# Side-chain swaps in an antibody Fv against a Pseudomonas type III secretion protein

The target is a type III secretion protein from Pseudomonas. Its site spans helices and loops, where exposed leucines lie among arginines and acidic residues.

Target sequence: MKLSNEQQDVLQLLAWLHLQCAKPERARVLLEVLLRADPLHRGGCRAAVVVALELGDWAGAERQCLALREAGESRPALWLCLSQAQQMAGRLEQAQASYAEYQRRKARP

Starting Fv: VH: QVQLVQSGAEVKKPGASVKVSCKASGYDFTLHMMNWMRQAPGQGLEWMGWIFPGYGETTYADKFQGRVTFTLDTSISTAYMELSRLRSDDTAVYYCARLVTEPDDERDYWGQGTLVTVSS VL: DVVMTQSPLSLPVTLGQPASISCRSSQSLDDGYGDDRLHWYLQKPGQSPQLLIYLASKRASGVPDRFSGSGSGTDFTLKISRVEAEDVGVYYCMQTVRSPRTFGQGTKLEIK

Modelled complex:
């Protein structure tokens, strides 16, 4: 399915608004449409990480964190979210590695 | 030290399938997408799609949808590309690559390429 | 799909002289987060492509400073300040802002 850039921006905005209204299940539906059209949409991946964490979908949160990195995300918070998702999923070695990466990136001037 | 090593050249007849392997070393295979490209003789580069590590999720360029399948074997850090119903215009060098994604990346890593020749 | 158009397609250059290659995209390559996701590759004869410039202007590891990239939005330029014999090959631009990822058609640089 192809969506225009403007349609993608609208879906991202609506998903964010649903998250602000404590409706992560509704946000997830909108993000599934968005990310099917563009799996590396950075704003969509950011929202999908939040949605997955709120719903306890740890594997989904990990997947979306990795997609977000591939979309070009460089903020240290990505690695913290990834570490949390991995820890909750029982992937403890990976969680430790991700947390170390978070600390390394946070310490950069 | 990051290295992508691909399987050897293949000669196939039209209608057959080919499966190209790409073995990764020197990095955590599950943390980076694997991209597949091809290049017909004397022509430019064409992106075929990618596979997301650890979960096996794929995105294929529309041109290849329905004929190409990407898979992984994470236990041996190897990605695979299988192309079915081969035609003579599928003759190309096929590449796997880990491409730059963020400002802190400083380089790509490409396999050496695998020539697939489709002839009757 | 984002169409990437390179100019010129053939570029004969005298050793030591500058070279310039243009890449124009059918859509903006601005990712909305501060980067233009345009990358330049060199494919030397018989080799895999190698990254020269990423995110429009950043030199990849090990790439000499005679290579530079500039531009934004839809118009990008690769410049070589002084062409050396080892620079012979085909240069490609590639965008990674939209799926599918797409390449320009290539610019063949040759020594006169």
């Amino acid at each position: 399915m192809k969506l225009s850039n403007e349609q993608q921006d609208v879906l991202q905005l609506l998903a964010w608004l649903h998250l602000q209204c404590a409706k992560p299940e509704r946000a997830r539906v909108l993000l599934e449409v968005l990310l099917r059209a563009d799996p590396l949409h950075r704003g969509g991946c950011r929202a999908a990480v939040v949605v997955a964490l709120e719903l306890g979908d740890w594997a989904g949160a990990e997947r979306q964190c990795l997609a977000l990195r591939e979309a070009g995300e460089s903020r240290p918070a990505l690695w913290l979210c990834l570490s949390q998702a991995q820890q909750m999923a029982g992937r403890l070695e990976q969680a430790q590695a991700s947390y170390a990466e978070y600390q390394r990136r946070k310490a950069r001037p | 030290q990051v290295q992508l090593v691909q399987s050897g050249a293949e000669v196939k007849k039209p209608g057959a399938s080919v499966k190209v392997s790409c073995k990764a070393s020197g990095y955590d295979f599950t943390l980076h997408m694997m991209n597949w490209m091809r290049q017909a003789p004397g022509q430019g580069l064409e992106w075929m799609g990618w596979i997301f590590p650890g979960y096996g999720e794929t995105t294929y360029a529309d041109k290849f949808q329905g004929r190409v399948t990407f898979t992984l074997d994470t236990s041996i850090s190897t990605a695979y590309m299988e192309l079915s119903r081969l035609r003579s215009d599928d003759t190309a060098v096929y590449y796997c690559a880990r491409l730059v994604t963020e400002p802190d990346d400083e380089r790509d890593y490409w396999g050496q390429g695998t020539l697939v020749t489709v002839s009757s | 799909d984002v169409v990437m158009t390179q100019s010129p397609l053939s570029l004969p250059v005298t050793l030591g002289q500058p070279a310039s290659i243009s890449c124009r995209s059918s859509q903006s390559l601005d990712d909305g987060y501060g980067d233009d996701r345009l990358h330049w590759y060199l494919q030397k004869p018989g080799q895999s492509p190698q990254l020269l410039i990423y995110l429009a202007s950043k030199r990849a590891s090990g790439v000499p400073d005679r290579f530079s990239g500039s531009g934004s939005g839809t118009d990008f330029t690769l410049k070589i300040s002084r062409v050396e014999a080892e620079d012979v090959g085909v240069y490609y631009c590639m965008q990674t802002v939209r799926s599918p990822r797409t390449f320009g058609q290539g610019t063949k640089l040759e020594i006169k």

All structures and binding outcomes here come from computation, not measurement. Binder residues carry H: (heavy) or L: (light) and are numbered sequentially along each chain; target residues have no prefix.

Initially, H:Leu31, H:Phe52 and H:Tyr55 cover the helix bearing Arg63 and Leu66, while acidic binder residues pair with Arg42, Arg63, Arg105 and Arg108. Each candidate is compared with the baseline, the best design so far.

## Glutamate in place of H:Leu31, tryptophan in place of H:Phe52

This candidate is predicted to bind more weakly and is dropped. Both original side chains rest on Leu66, and H:Leu31 also forms a backbone hydrogen bond to Arg69. A charge may suit this nonpolar patch poorly, but no reliable pose emerges to show it.

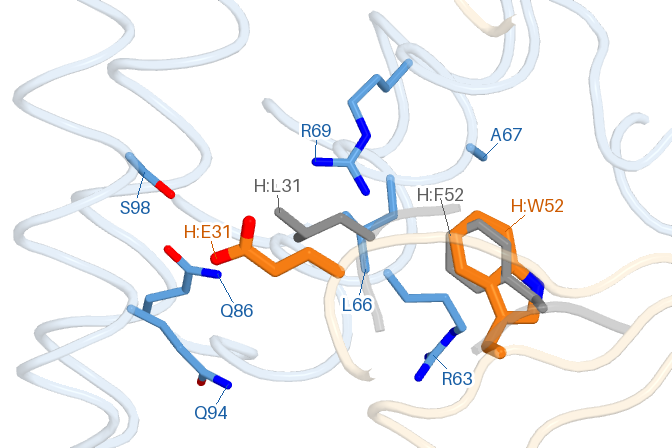
Glutamate at H:31 and tryptophan at H:52 near Leu66 and Arg69, with old side chains gray, new ones orange and target residues blue. In every panel, a dashed line is a polar contact in that particular model; only those that persist from model to model count as bonds in the text.

## Glutamate in place of H:Leu31, tyrosine in place of H:His32

Predicted binding again weakens, and the baseline stands. H:His32 only grazes Arg69 and Glu70, and the new contacts are uncertain. The glutamate common to both candidates is the likelier cause, though it is not tested alone.

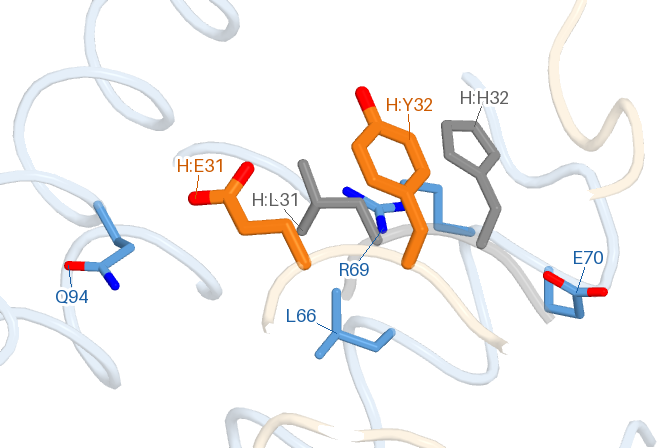
Glutamate at H:31 and tyrosine at H:32 with Leu66, Arg69 and Glu70.

## Glutamate in place of H:Tyr55, methionine in place of L:Tyr33

The pair is expected to bind more weakly and is set aside. H:Tyr55 lies against Arg63 and hydrogen-bonds to Glu62 and the Ala59 backbone; L:Tyr33 lies against Arg42 and Arg46 and bonds to the Gly43 backbone. The new pose is unresolved, but losing either ring, or placing an acid near Glu62, could be costly.

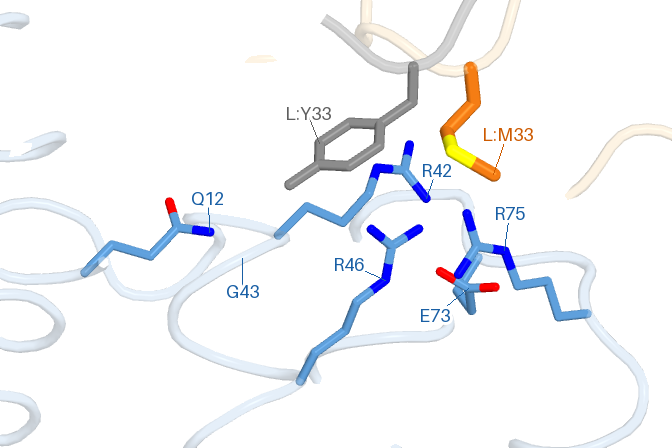
Methionine at L:33 with Arg42, Gly43 and Arg46.

## Tyrosine in place of H:His32

Alone, this swap leaves predicted binding about the same and is not kept. The larger ring settles against Arg69, which gains a hydrogen bond from H:Thr101. Two framework salt bridges to Lys2 disappear, perhaps offsetting the gain.

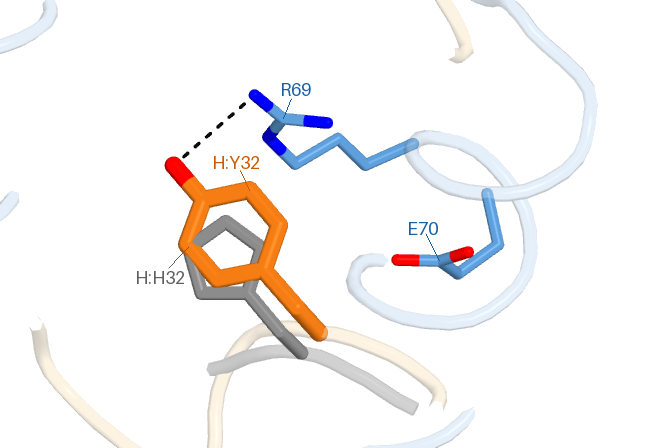
Tyrosine at H:32 beside Arg69 and Glu70.

## Tryptophan in place of H:Leu31, glutamine in place of H:Thr101

This candidate is predicted to bind much more weakly and is discarded. The original residues touch Leu66 and Glu70, respectively. Larger replacements may crowd that helix, but the pose is uncertain and neither swap can be singled out.

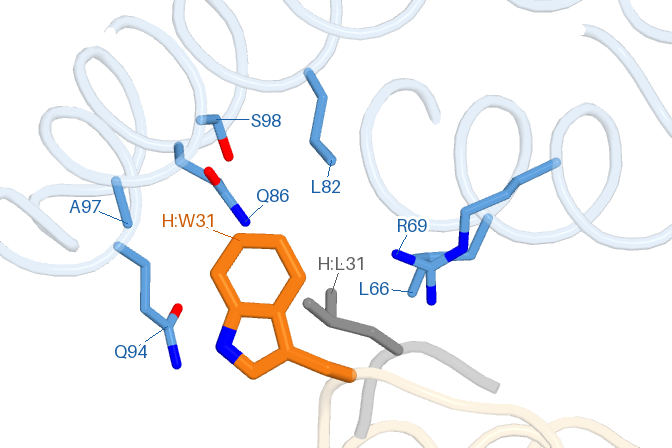
Tryptophan at H:31 with Leu66 and Arg69.

## Tryptophan in place of H:Phe52

Computed binding is essentially unchanged, so phenylalanine stays. The indole retains contact with Arg63 and Leu66 but not Ala67, and hydrogen bonds to Glu70 and Asn5 lapse elsewhere. This tolerance further implicates the glutamate in the first candidate.

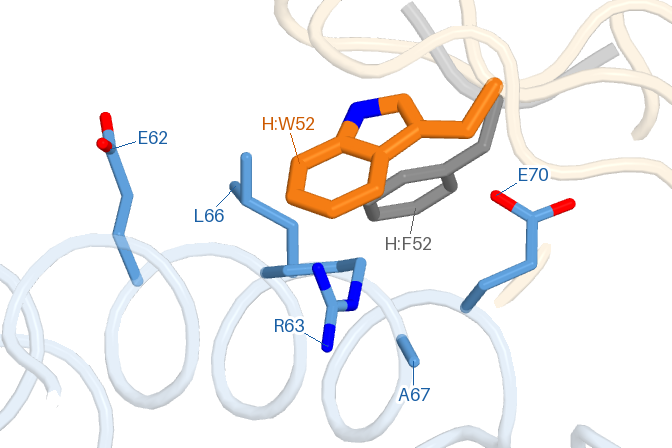
Tryptophan at H:52 with Arg63, Leu66 and Ala67.

## Tryptophan in place of H:Thr59, lysine in place of L:Arg98

With both swaps, the Fv is predicted to bind more tightly and becomes the baseline. Threonine scarcely reaches Pro39, whereas tryptophan packs against it, a common pairing of aromatic and proline rings. Lysine trades arginine's hydrogen bond to Asn5 for a salt bridge with Asp38, and L:Arg101 gains one with Glu70. Either swap could contribute.

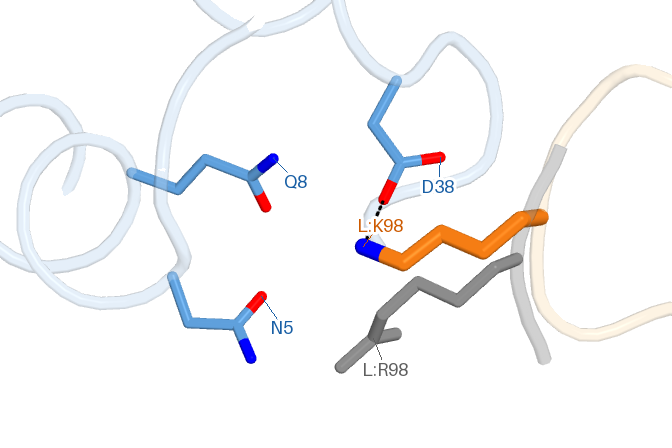
Lysine at L:98 with Asn5, Gln8 and Asp38.

## Tryptophan in place of L:Ser99

Predicted binding is much weaker, and serine remains. The small residue sits against Pro39, where an indole may not fit, although no dependable pose confirms a clash.

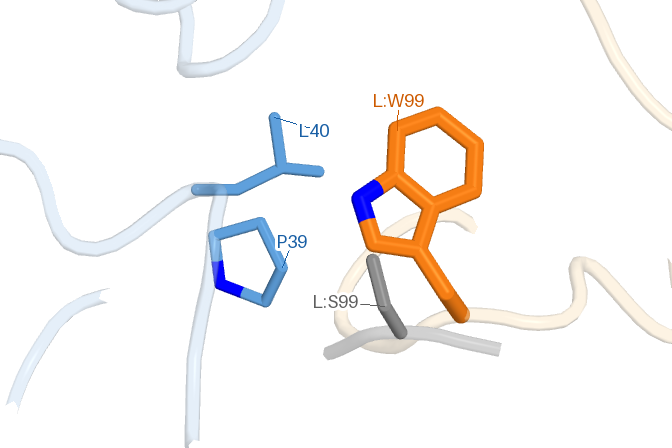
Tryptophan at L:99 with Pro39 and Leu40.

## Tryptophan in place of H:Glu102

This candidate is also expected to bind far more weakly and is dropped. Glutamate forms salt bridges with Arg69 and Arg105 and touches Ser74. Tryptophan cannot be placed reliably; losing the charge between two arginines is a plausible cause.

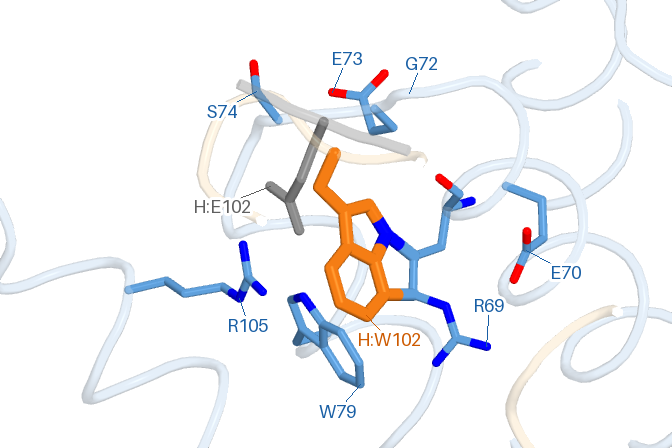
Tryptophan at H:102 with Arg69, Ser74 and Arg105.

## Leucine in place of H:Met33

Leucine tightens predicted binding and is carried forward. In the baseline, methionine contacts only Glu70. Leucine also reaches Leu40 and restores a backbone hydrogen bond to Glu70, while H:Leu31 regains Leu66. The branched side chain may seat the loop better, outweighing the lost salt bridge from L:Arg101.

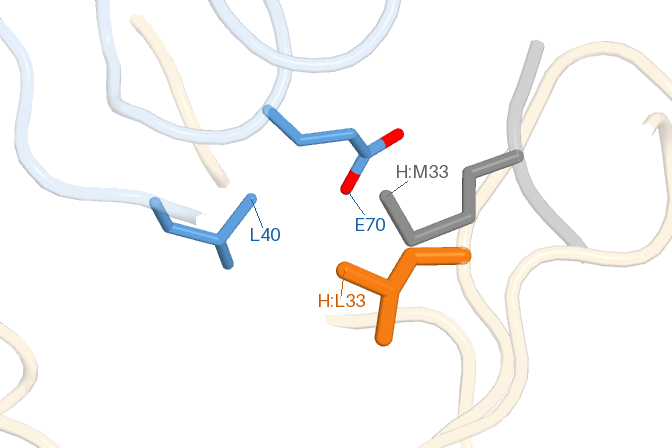
Leucine at H:33 with Leu40 and Glu70.

## Threonine in place of H:His32, valine in place of L:Arg37

The candidate is modelled as binding more weakly and is not kept. Valine replaces a like charge near Arg42 with a packing contact, while threonine stays as peripheral as histidine. However, the pose shifts, separating H:Leu31 from Leu66 and H:Glu102 from Arg105. Those losses may outweigh the relieved repulsion.

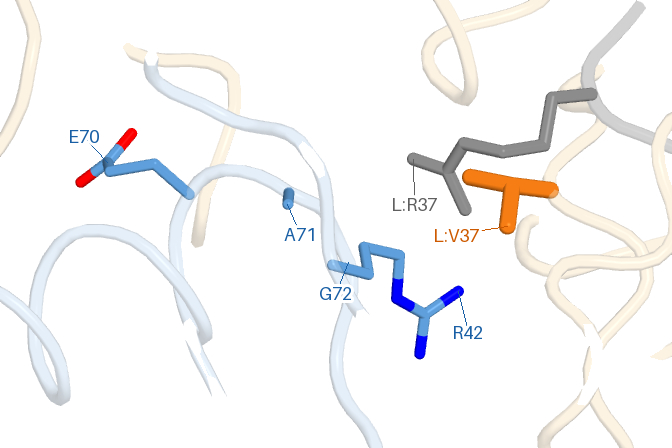
Valine at L:37 with Arg42 and Glu70.

## Histidine in place of H:Leu33

Predicted binding weakens sharply, so leucine stays. The new contacts are unknown, but a polar, rigid ring probably substitutes poorly for aliphatic packing against Leu40 and Glu70.

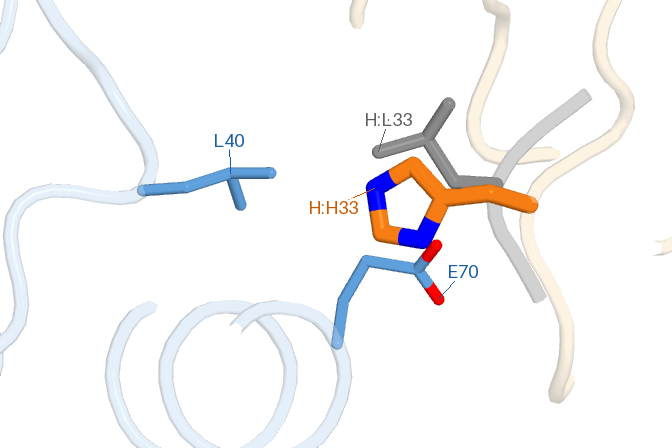
Histidine at H:33 with Leu40 and Glu70.

## Threonine in place of H:Trp59

The reverted Fv is predicted to bind more weakly, and tryptophan is retained. Threonine makes no lasting target contact, and H:Trp50 also loses Pro39. This single swap supports a contribution from H:Trp59 itself.

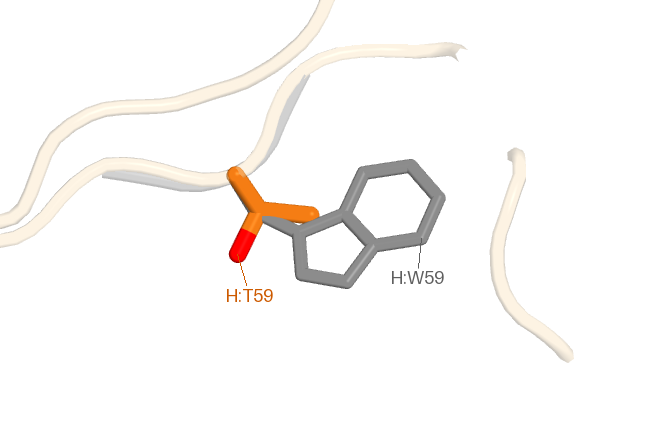
Threonine at H:59, with the old binder laid onto the new pose and no target residue near enough to draw.

## Aspartate in place of H:Glu102, phenylalanine in place of L:Tyr33

Together these swaps weaken predicted binding, and neither is adopted. The shorter acid keeps the Arg105 salt bridge but touches Ser74 instead of Gly72. Phenylalanine keeps Arg46 but loses Arg42. Glutamate's reach, tyrosine's hydroxyl or both may matter.

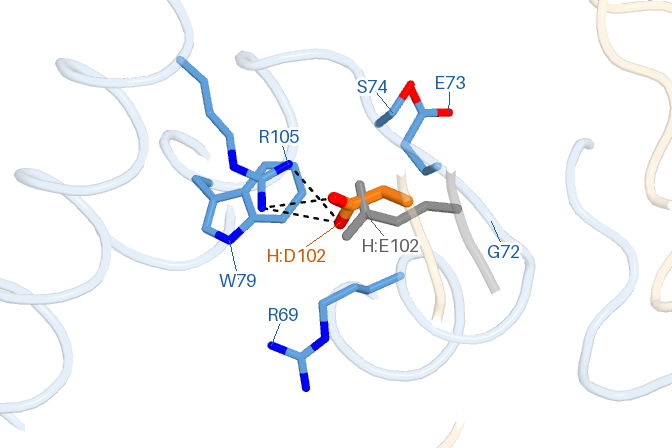
Aspartate at H:102 with Gly72, Ser74 and Arg105.

## Histidine in place of L:Ser99

This candidate is predicted to bind more tightly and becomes the baseline. Serine here hydrogen-bonds to Asp38, whereas histidine rests against Leu40. H:His32 gains a hydrogen bond to Arg69, though light-chain contacts with Lys2, Asn5 and Gln8 are lost. The position seems to favor a small ring while lacking room for tryptophan.

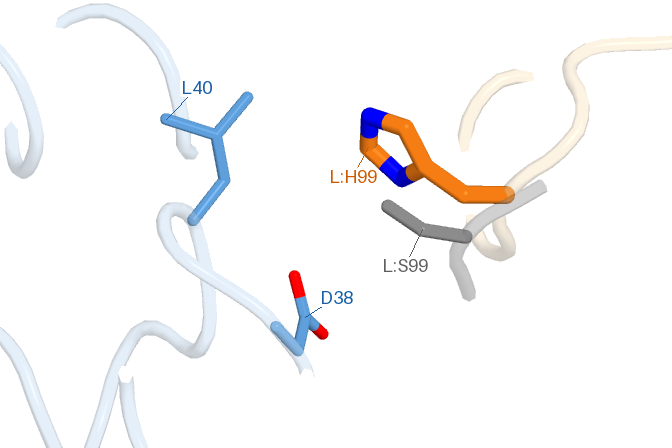
Histidine at L:99 with Asp38 and Leu40.

## Tryptophan in place of H:Phe52, phenylalanine in place of H:Leu99

Predicted binding tightens, and both swaps are kept. Tryptophan adds Arg63 to the existing contacts with Leu66 and Ala67. Neither residue at H:99 touches the target consistently, so contacts do not explain its role. Because H:Trp52 alone is neutral on the starting design, the gain may depend on H:Phe99 or on the intervening swaps.

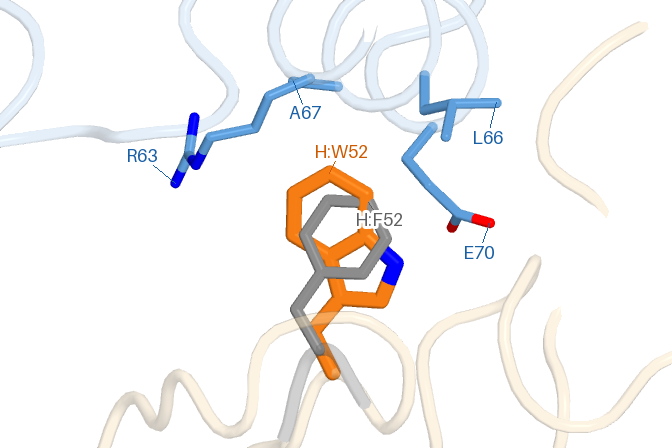
Tryptophan at H:52 with Arg63, Leu66, Ala67 and Glu70.

## Tyrosine in place of H:His32, serine in place of L:His99

This pair is expected to bind more weakly, leaving the baseline intact. Tyrosine exchanges a hydrogen bond to Arg69 for packing. Serine preserves the bond that histidine now makes to Asp38 but loses Leu40, and L:Asp35 loses its salt bridge with Arg42. The earlier single swaps suggest that serine is the main cost.

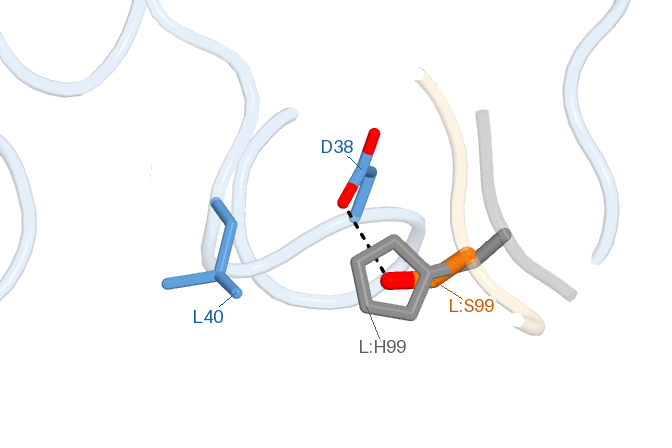
Serine at L:99 with Asp38 and Leu40.

## The resulting design and what the target favors

The best design carries H:Leu33, H:Trp52, H:Trp59, H:Phe99, L:Lys98 and L:His99. It is predicted to bind much more tightly than the starting Fv, with a confidently modelled interface.

Final Fv: VH: QVQLVQSGAEVKKPGASVKVSCKASGYDFTLHLMNWMRQAPGQGLEWMGWIWPGYGETWYADKFQGRVTFTLDTSISTAYMELSRLRSDDTAVYYCARFVTEPDDERDYWGQGTLVTVSS VL: DVVMTQSPLSLPVTLGQPASISCRSSQSLDDGYGDDRLHWYLQKPGQSPQLLIYLASKRASGVPDRFSGSGSGTDFTLKISRVEAEDVGVYYCMQTVKHPRTFGQGTKLEIK

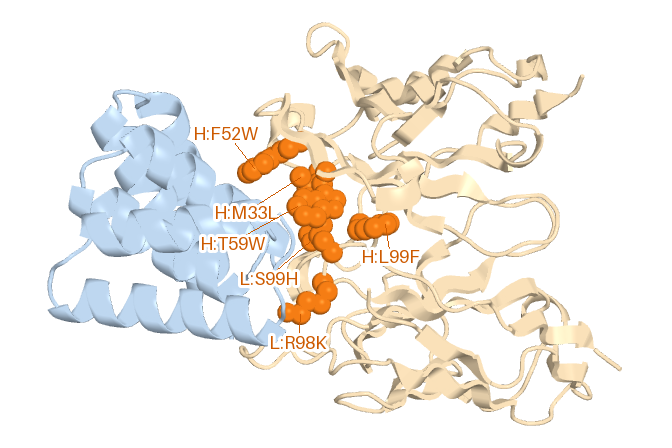
The whole final complex, with the target pale blue, the binder pale orange and side chains that differ from the start as orange spheres.

The predictions favor nonpolar packing in two areas. Along the helix from Arg63 to Glu70, that means leucines at H:31 and H:33 and aromatic rings at H:52 and H:55. On the loop from Asp38 to Leu40, it means tryptophan at H:59 and histidine at L:99. Around these, acids meet the target's arginines: H:Glu57 pairs with Arg63, H:Glu102 with Arg69 and Arg105, H:Asp104 with Arg105 and Arg108, and L:Asp31 and L:Asp35 with Arg42. L:Tyr33 adds a ring against Arg42 and Arg46.

The predictions most clearly disfavor tryptophan at L:99 or H:102 and histidine at H:33. Paired swaps also caution against charge or bulk at H:31, replacing the interface tyrosines, and assuming that removal of the like charge at L:37 will help.